Worked problems in antibody binding to dihydroneopterin aldolase

The target is dihydroneopterin aldolase from Rhodospirillales, and the binder is an antibody Fv. Target residues carry no prefix, while binder residues carry H: (heavy chain) or L: (light chain), numbered sequentially along each chain shown.

Target sequence: MRIMDQKIILQRMVVDCQIGIHPHEKAGPQAITVDVTLGLSASLAAQNDDILTTVDYDQVWNGVHELVKARPYNLQETLCAAIAELCLALDNVDQVWVRTGKPDIYPDCESISYQLHALADAAAGS

Starting design: VH: EVKLVESGGGLVKPGGSLKLSCAASGFTSIIIEMSWVRQTADKRLEWVASIDLAGITDYSGSVKGRFTISRDIARNILYLQMSSLRSEDTAMYYCARLSVYDPDDAHWGQGTLVTVSS VL: DVVVTQTPLSLPVSLGDQASISCRSSEVHLDIDGDSVLEWYLQKPGQSPKLLIYKASNRFPGVPDRFSGSGSGTDFTLKISRVEAEDLGVYYCFDNYYSSPKFGGGTKLEIK

Here is the predicted structure of the unmutated complex.
């Protein structure tokens, strides 16, 4: 077997976030969805069933909750960028796809979402 | 063990510039926000600036336009570029993680002394 | 700009006494969950400040239960039920609001 691609997916986290520019959005938090896909480094391989050889996705979950509690946001783009930086700061994560969604904006839309795809920068000094 | 270590303090003349650094190590979670806090000789504490993972920066009115906070997320290094220094900027400068939502939160460094004097 | 006023500036005590320190903020600041952002710090001589209380009333892990915080809105109090020698130093309240946090002026807790 040859593994060509490895990902960890945190699917559809529901979190309360104060986000948006409209007066009713600035009045308090709303439930939003967060989807994160971590693209793992090509050289990463789990060895001996050892958690030290994989990515600690608890840090992603905890960090997303901390980010949404830390401050209000105006734009989904800003929150998505912060979540991407959180994920790319993990060892062995080379890229990330982040999507946030507001499910309660329009009665005939399931959600209004923003999604980005980000790559790790070459490390400073490499 | 969690450590925040400041460096780059020293003596500088009014109108001069100085760049402070803070190295963070031993944290088990990704640091969401970092801050600089200063303490003057009379023991008053003043928050100076903060930066978060989104790159959003906030400054106290006393330093806005003269100081620039930045960070290297990959290396866990926080910077404070200070320009147009005044005697009022003389203080011990602390690097701090002021968030209380993570078990590693609420950590301060030992401080680095900045003296602005002719 | 928020103004954070702390009283008294100096608090002489005997060991074993109860101590009470007041903090008043000019604005009501709450986090996204509706909790107060008011914190209390202790700075002992030669040390950096250490967090005691967050969200007005929660003790930070490792802080003895003789420390208690109370208050809401704009008025907050830190109490020490029985002062010990290790409690001496300067106490600060801290309005940890996003974008514009502010410290109180400090209260020196010292032996009579």
């Amino acid at each position: 077997m040859r593994i060509m691609d490895q990902k960890i997916i945190l699917q559809r986290m529901v979190v309360d976030c104060q986000i948006g520019i409209h007066p009713h959005e600035k009045a308090g938090p709303q439930a939003i969805t967060v989807d994160v896909t971590l693209g793992l480094s090509a050289s990463l391989a789990a060895q001996n069933d050892d958690i030290l050889t994989t990515v600690d996705y608890d840090q992603v979950w905890n960090g997303v909750h901390e980010l949404v509690k830390a401050r209000p946001y105006n734009l989904q783009e800003t929150l998505c960028a912060a979540i991407a930086e959180l994920c790319l700061a993990l060892d062995n994560v080379d890229q990330v796809w982040v999507r946030t969604g507001k499910p309660d904006i329009y009665p005939d839309c399931e959600s209004i979402s923003y999604q980005l795809h980000a790559l790790a920068d070459a490390a400073a000094g490499s | 063990e969690v450590k925040l270590v400041e460096s780059g303090g020293g003596l500088v003349k009014p109108g001069g510039s100085l760049k402070l650094s803070c190295a963070a190590s031993g944290f088990t979670s990704i640091i969401i926000e970092m801050s600089w806090v200063r303490q003057t000789a009379d023991k008053r504490l003043e928050w100076v600036a903060s930066i978060d993972l989104a790159g959003i920066t906030d400054y106290s009115g006393s330093v806005k336009g003269r100081f620039t906070i930045s960070r290297d997320i990959a290396r866990n290094i926080l910077y404070l570029q200070m320009s147009s220094l005044r005697s009022e900027d003389t203080a011990m400068y602390y690097c701090a993680r002021l968030s209380v939502y993570d078990p590693d939160d609420a950590h301060w460094g030992q401080g680095t002394l900045v003296t602005v004097s002719s | 700009d928020v103004v954070v006023t702390q009283t008294p500036l100096s608090l002489p005590v005997s060991l074993g006494d109860q101590a009470s320190i007041s903090c008043r903020s000019s604005e009501v600041h709450l986090d996204i969950d509706g909790d107060s952002v008011l914190e209390w710090y202790l700075q002992k001589p030669g040390q950096s400040p250490k967090l005691l209380i967050y969200k007005a009333s929660n003790r930070f892990p490792g802080v003895p239960d003789r420390f208690s915080g109370s208050g809401s809105g704009t008025d907050f109090t830190l109490k020490i039920s029985r002062v010990e020698a290790e409690d001496l130093g300067v106490y600060y309240c801290f309005d940890n609001y996003y974008s514009s946090p502010k410290f109180g002026g400090g209260t020196k807790l010292e032996i009579k």

Every structure and every verdict on binding here is a structure prediction model's output; nothing has been measured in an assay.

Problem. Trial 1 makes the replacement H:L53Y in the starting design, which is the first running best. H:L53 sits in CDR-H2 and packs against L67, A82, E85 and L86 on the target's helices. Can a tyrosine take over this spot?

Solution. Computed binding goes down by a large margin, and the running best is unchanged. The model finds no dependable position for H:Y53. A likely reason is that the bulkier, partly polar side chain suits this mostly aliphatic patch poorly.

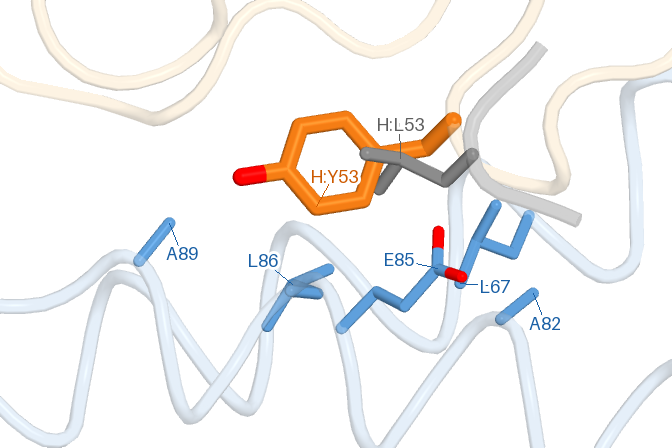
Close-up of H:L53Y with target residues L67, A82, E85, L86 and A89; the old side chain is gray, the new one orange and the target's residues blue. The close-ups each come from a single predicted structure, whose polar contacts are dashed; a bond that most other predictions lack is treated as absent in the text.

Problem. Trial 2 makes the replacement H:D58T in the running best. H:D58, also in CDR-H2, forms a salt bridge with R71 in a target loop. What happens when the charge goes but a small polar side chain remains?

Solution. The replacement is expected to hurt, so it is dropped. H:T58 holds no lasting contact with the target. Threonine is uncharged and cannot form a salt bridge with R71, which probably accounts for the loss.

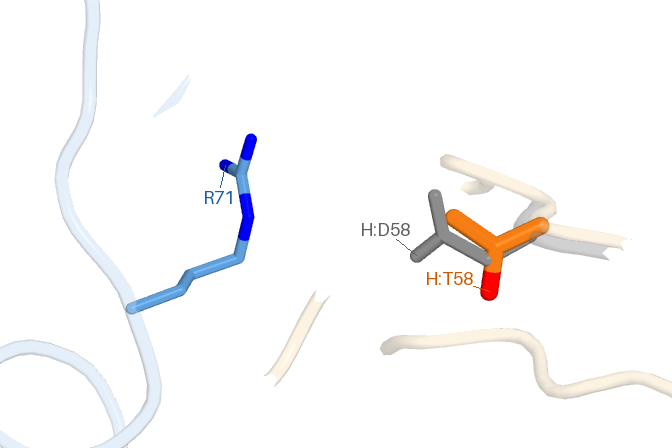
Close-up of H:D58T with target residue R71.

Problem. Trial 3 returns to the same position with H:D58Y, again in place of the aspartate paired with R71. Could a large aromatic ring make up for the missing charge?

Solution. The predicted effect is strongly negative, and the running best stands. The model cannot place H:Y58 with confidence. Like threonine, tyrosine brings no negative charge to R71, and its bulk may add to the trouble.

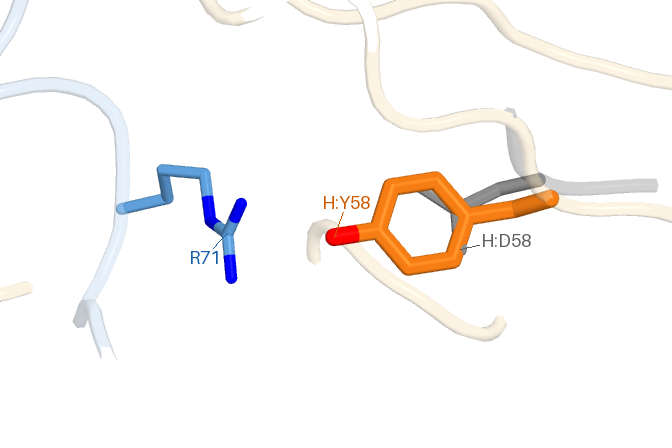
Close-up of H:D58Y with target residue R71.

Problem. Trial 4 makes the replacement H:I30T. H:I30 lies in CDR-H1 and packs on L86, A89 and L90, a greasy stretch of the target. Does a smaller, more polar residue serve as well?

Solution. No: computed binding goes down, and the isoleucine stays. H:T30 keeps only L86, although H:I56 gains a contact with T78. Threonine probably offers too little nonpolar surface for this stretch.

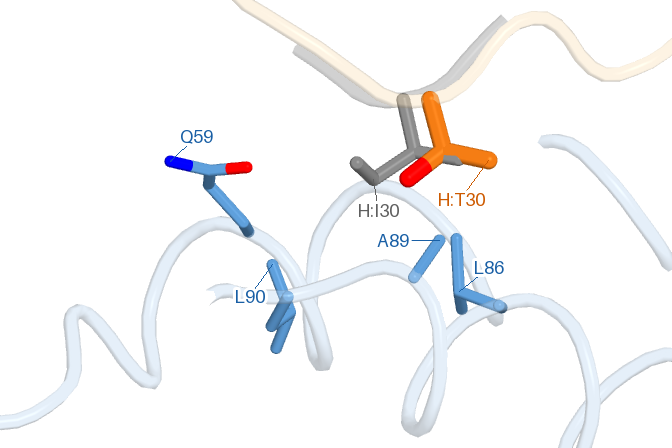
Close-up of H:I30T with target residues Q59, L86, A89 and L90.

Problem. Trial 5 combines H:S29Y/L:I32R. H:S29, in CDR-H1, only grazes Q59. L:I32, in CDR-L1, packs on C17, Q18, P29 and K69. What do a new ring on one side and a new positive charge on the other achieve together?

Solution. The pair is expected to hurt and is not carried forward. H:Y29 does pack on Q59 and N62, with a hydrogen bond to N62. L:R32 turns to D16, packing on it and hydrogen-bonding to its backbone, but gives up all four earlier contacts. H:I30 also loses L90, and H:L53 loses E85. Those losses may outweigh the gains, though the trial cannot say which replacement is responsible.

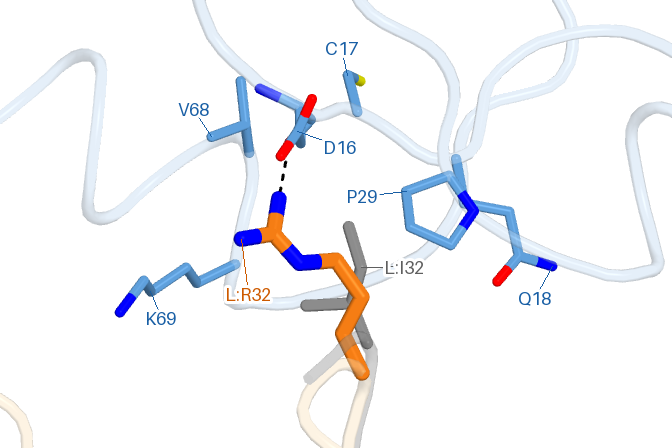
Close-up of L:I32R with target residues D16, C17, Q18, P29, V68 and K69.

Problem. Trial 6 combines H:I30L/L:Y98H. H:I30 packs on L86, A89 and L90; L:Y98, in CDR-L3, packs on R71 and P72. Are these two modest-looking swaps tolerated?

Solution. Computed binding falls far, and the running best is kept. Neither new side chain gets a trustworthy position. Leucine is as greasy as isoleucine but differently shaped, and histidine is more polar than tyrosine; the contacts do not show which matters.

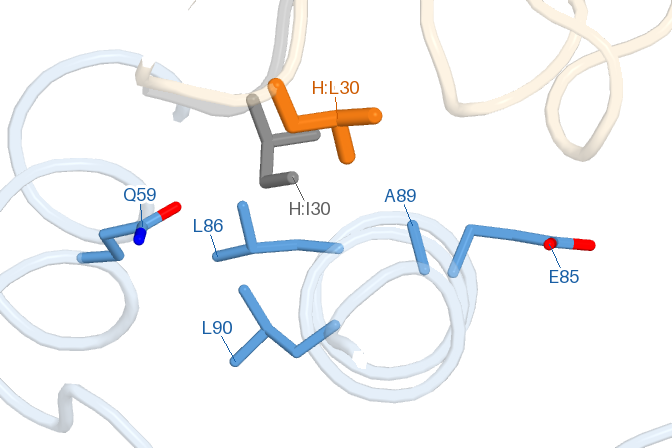
Close-up of H:I30L with target residues Q59, E85, L86, A89 and L90.

Problem. Trial 7 tests L:Y98V alone. The tyrosine packs on R71 and P72. Is a small aliphatic side chain enough here?

Solution. The predicted effect is negative, so L:Y98 remains. H:I30 is untouched this time, and L:V98 still packs on both R71 and P72, so the list of contacts does not explain the drop. Valine's smaller surface and missing aromatic ring are a plausible cause.

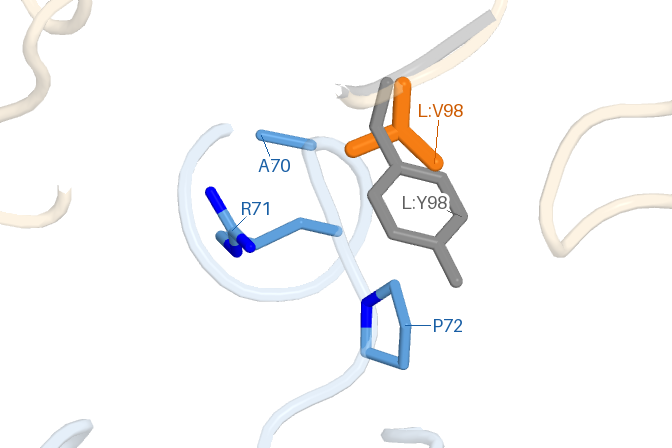
Close-up of L:Y98V with target residues A70, R71 and P72.

Problem. Trial 8 makes the replacement H:I32R. H:I32, in CDR-H1, packs on E66 and L67. With an acidic residue so near, does an arginine find a partner?

Solution. It does not: the replacement is expected to hurt badly, and the running best holds. The model gives H:R32 no reliable placement. The chance of pairing with E66 apparently does not repay the loss of a nonpolar side chain beside L67.

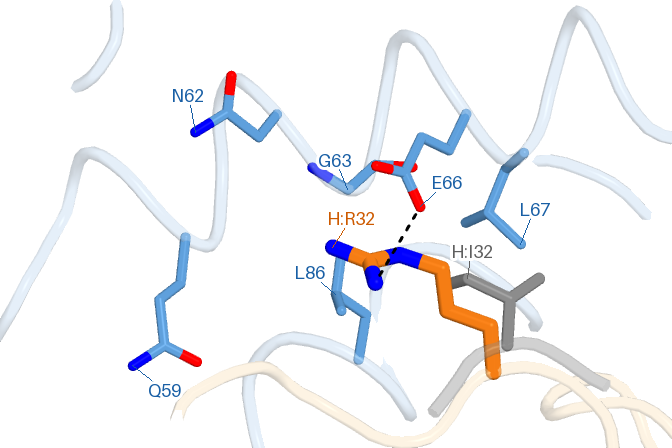
Close-up of H:I32R with target residues Q59, N62, G63, E66, L67 and L86.

Problem. Trial 9 combines H:S29K/L:Y98F. H:S29 merely grazes Q59, while L:Y98 packs on R71 and P72. What follows from adding a positive charge in CDR-H1 and removing a hydroxyl in CDR-L3?

Solution. Computed binding goes up, and both replacements enter the running best. H:K29 forms a salt bridge with E66, and L:F98 keeps R71 and P72. Elsewhere, H:R97 also forms a salt bridge with E66, and H:Y101 adds H65. New positive charges near E66 may contribute, but the two replacements share the credit.

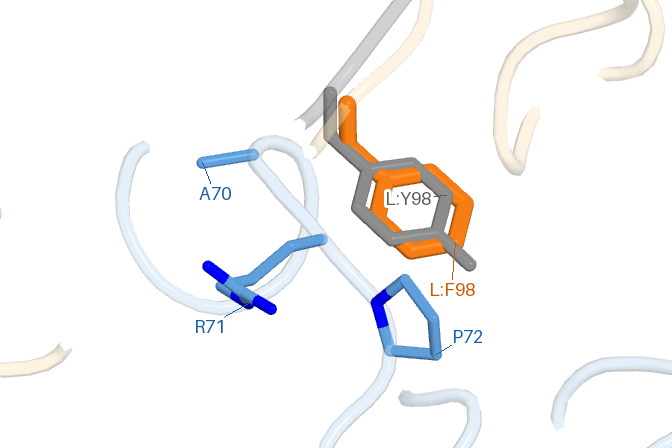
Close-up of L:Y98F with target residues A70, R71 and P72.

Problem. Trial 10 makes the replacement H:G55L in this new running best. H:G55 sits in CDR-H2 with no lasting target contact. Does a greasy side chain find one?

Solution. Computed binding goes down, and the glycine stays. H:L55 makes no lasting contact either. A nonpolar side chain without a partner gains nothing visible, but the contacts do not explain why the result is worse.

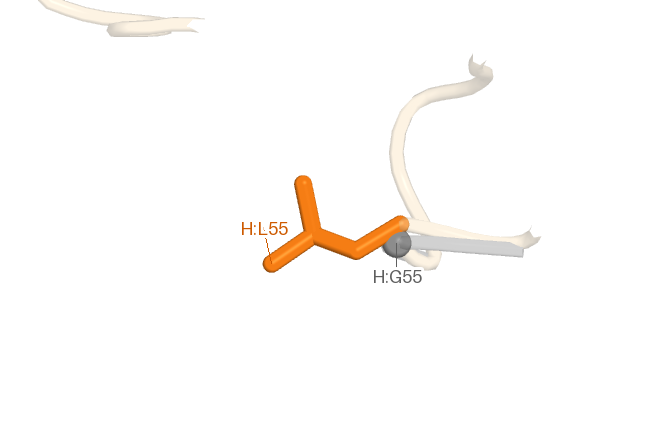
Close-up of H:G55L, with no target residue close enough to be drawn.

Problem. Trial 11 makes the replacement H:Y101H. H:Y101, in CDR-H3, packs on H65, E66 and K69. Can a smaller ring do the same work?

Solution. The predicted effect is negative, and the tyrosine is retained. H:H101 keeps only K69. Its smaller ring probably covers less of this helix.

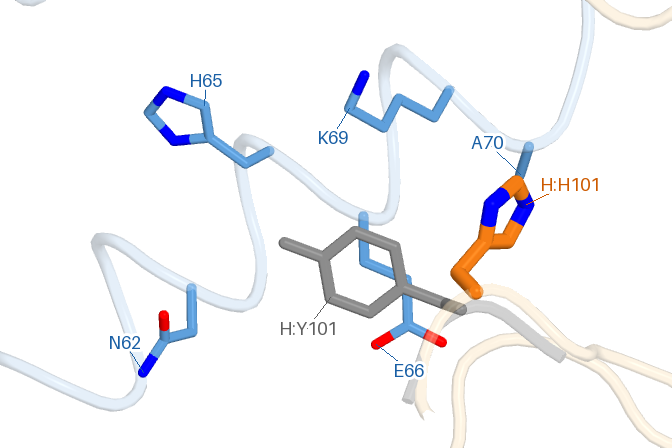
Close-up of H:Y101H with target residues N62, H65, E66, K69 and A70.

Problem. Trial 12 tries H:Y101R at the same place, where the tyrosine touches H65, E66 and K69. Is a long, positively charged chain a fair exchange for the ring?

Solution. This too is expected to hurt, leaving the running best as it was. H:R101 packs on E66 and K69 but loses H65, and H:S99 loses its hydrogen bond to E66. An arginine has no aromatic ring and puts a positive charge beside K69, which may explain the drop.

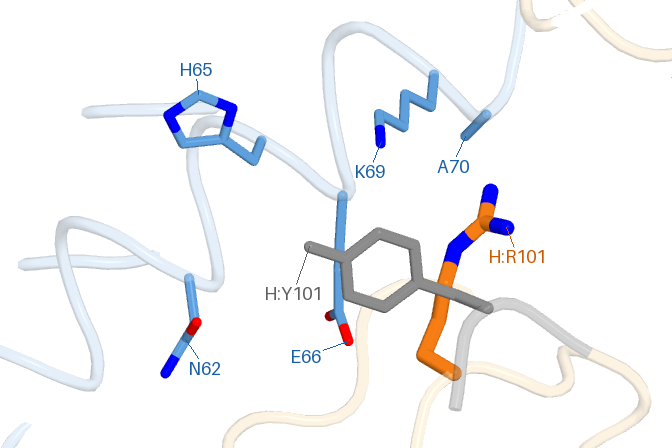
Close-up of H:Y101R with target residues N62, H65, E66, K69 and A70.

Problem. Trial 13 combines H:I30A/H:Y101D. The isoleucine packs on L86, A89 and L90, the tyrosine on H65, E66 and K69. What remains when both side chains shrink and one turns acidic?

Solution. Very little, and computed binding drops steeply; neither replacement is kept. H:A30 holds only L86, H:D101 just grazes K69, and the hydrogen bond from H:S99 to E66 is gone. Lost side-chain surface at both places is the likely cause, with the shares unknown.

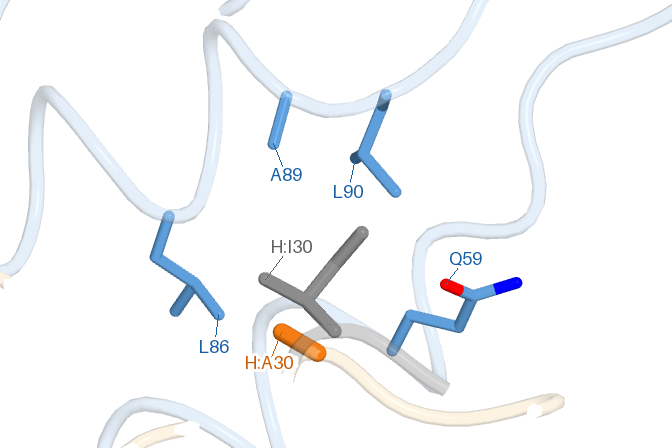
Close-up of H:I30A with target residues Q59, L86, A89 and L90.

Problem. Trial 14 makes the replacement H:D52I. H:D52, in CDR-H2, only grazes R71. Is its negative charge worth more than a nonpolar side chain?

Solution. The isoleucine is expected to help, and it joins the running best. H:I52 packs on L67 and R71. H:A54 gains a contact with A81 and a backbone hydrogen bond to E85, while H:L53 loses E85. Added nonpolar packing seems to outweigh the lost charge.

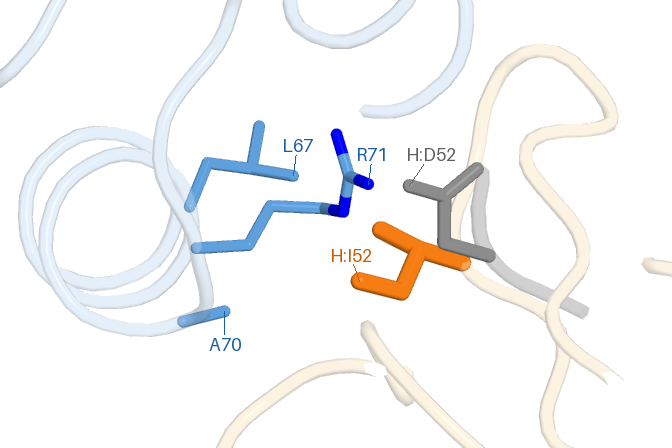
Close-up of H:D52I with target residues L67, A70 and R71.

Problem. Trial 15 makes the replacement H:G55L again, now alongside H:I52. The glycine here only grazes E85. Does the new setting change the answer from trial 10?

Solution. It does: computed binding goes up, and H:L55 is carried forward. The leucine now packs on A81 and A82, a natural match of nonpolar surfaces. H:L53 regains E85 and L:I32 adds Q18, while H:A54 loses A81 and A82 and H:R97 loses its salt bridge with E66.

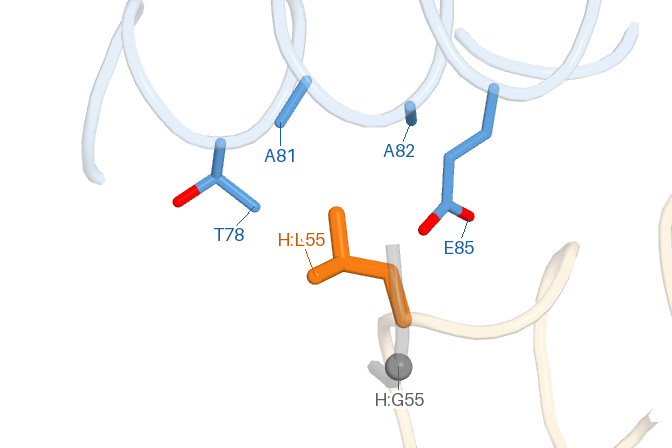
Close-up of H:G55L with target residues T78, A81, A82 and E85.

Problem. Trial 16 makes the replacement H:L53R. H:L53 packs on L67, A82, E85 and L86. Could an arginine profit from E85?

Solution. The predicted effect is strongly negative, and the leucine stays. H:R53 does form a salt bridge with E85 and still packs on L86, but L67 and A82 are lost. H:I30 loses A89 and its backbone hydrogen bond to Q59, and H:A54 loses its own to E85. One charge pair seems not to repay the lost nonpolar packing.

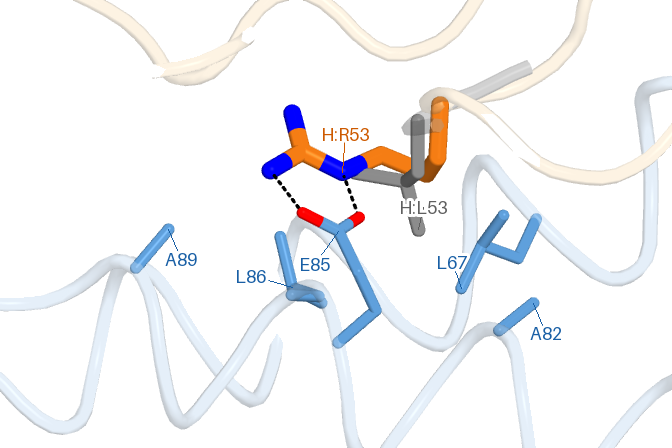
Close-up of H:L53R with target residues L67, A82, E85, L86 and A89.

Problem. Trial 17 combines H:I30D/H:L55F. H:I30 packs on L86, A89 and L90, with a backbone hydrogen bond to Q59; H:L55 packs on A81 and A82. How do an acid and a larger ring fare?

Solution. Computed binding goes down sharply, and the running best is unchanged. H:D30 only grazes Q59, L86 and L90, whereas H:F55 packs on A81, A82 and E85. H:Y101 loses H65. A charged side chain against greasy residues is the likelier fault, but the trial does not isolate it.

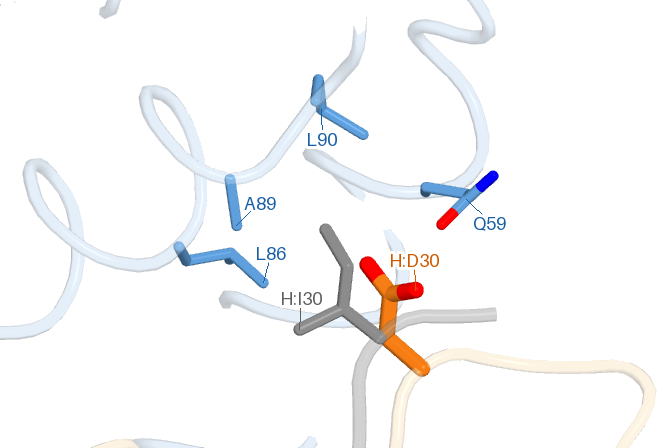
Close-up of H:I30D with target residues Q59, L86, A89 and L90.

The overall best is therefore the design from trial 15, carrying H:S29K/L:Y98F, H:D52I and H:G55L. Its computed binding is far better than the starting design's.

Final design: VH: EVKLVESGGGLVKPGGSLKLSCAASGFTKIIIEMSWVRQTADKRLEWVASIILALITDYSGSVKGRFTISRDIARNILYLQMSSLRSEDTAMYYCARLSVYDPDDAHWGQGTLVTVSS VL: DVVVTQTPLSLPVSLGDQASISCRSSEVHLDIDGDSVLEWYLQKPGQSPKLLIYKASNRFPGVPDRFSGSGSGTDFTLKISRVEAEDLGVYYCFDNYFSSPKFGGGTKLEIK

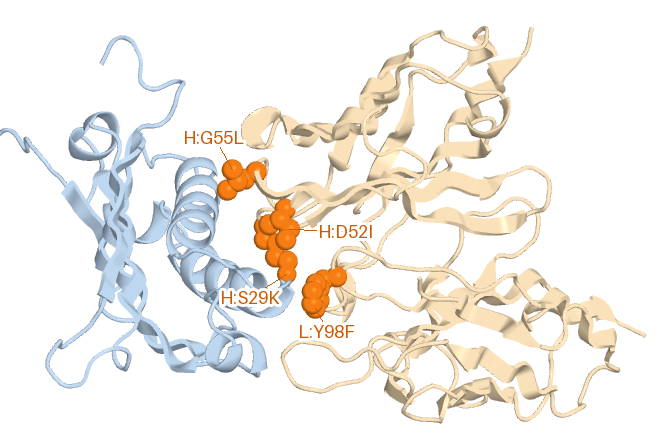
The whole final complex, with the target pale blue, the binder pale orange and the side chains that differ from the start as orange spheres.

What does this target want from a binder? The predictions favor nonpolar side chains from CDR-H1 and CDR-H2 against its helices. H:L53 is best left as leucine, since tyrosine and arginine both fare far worse. H:I30 is best left as isoleucine: threonine alone hurts, and leucine, alanine and aspartate all appear in losing pairs. H:I32 should not become arginine. Isoleucine at H:52 helps, and leucine at H:55 helps only once that isoleucine is present.

Around E66 and K69, H:Y101 should keep its large ring. Near R71 and P72, L:98 favors a large aromatic residue: valine hurts, while phenylalanine belongs to a winning pair. H:D58 is worth keeping, as both uncharged substitutes hurt, even though its salt bridge with R71 is absent from the final model's contacts. Lysine at H:29 is promising but unproven alone, and its link to E66 is likewise absent at the end. L:I32 and L:D33 both touch K69 in the final model; arginine at L:32 was tried only within a losing pair.

Above all, avoid trading nonpolar packing for a charge, even with an opposite charge nearby, and retest a failed replacement when its neighbors change.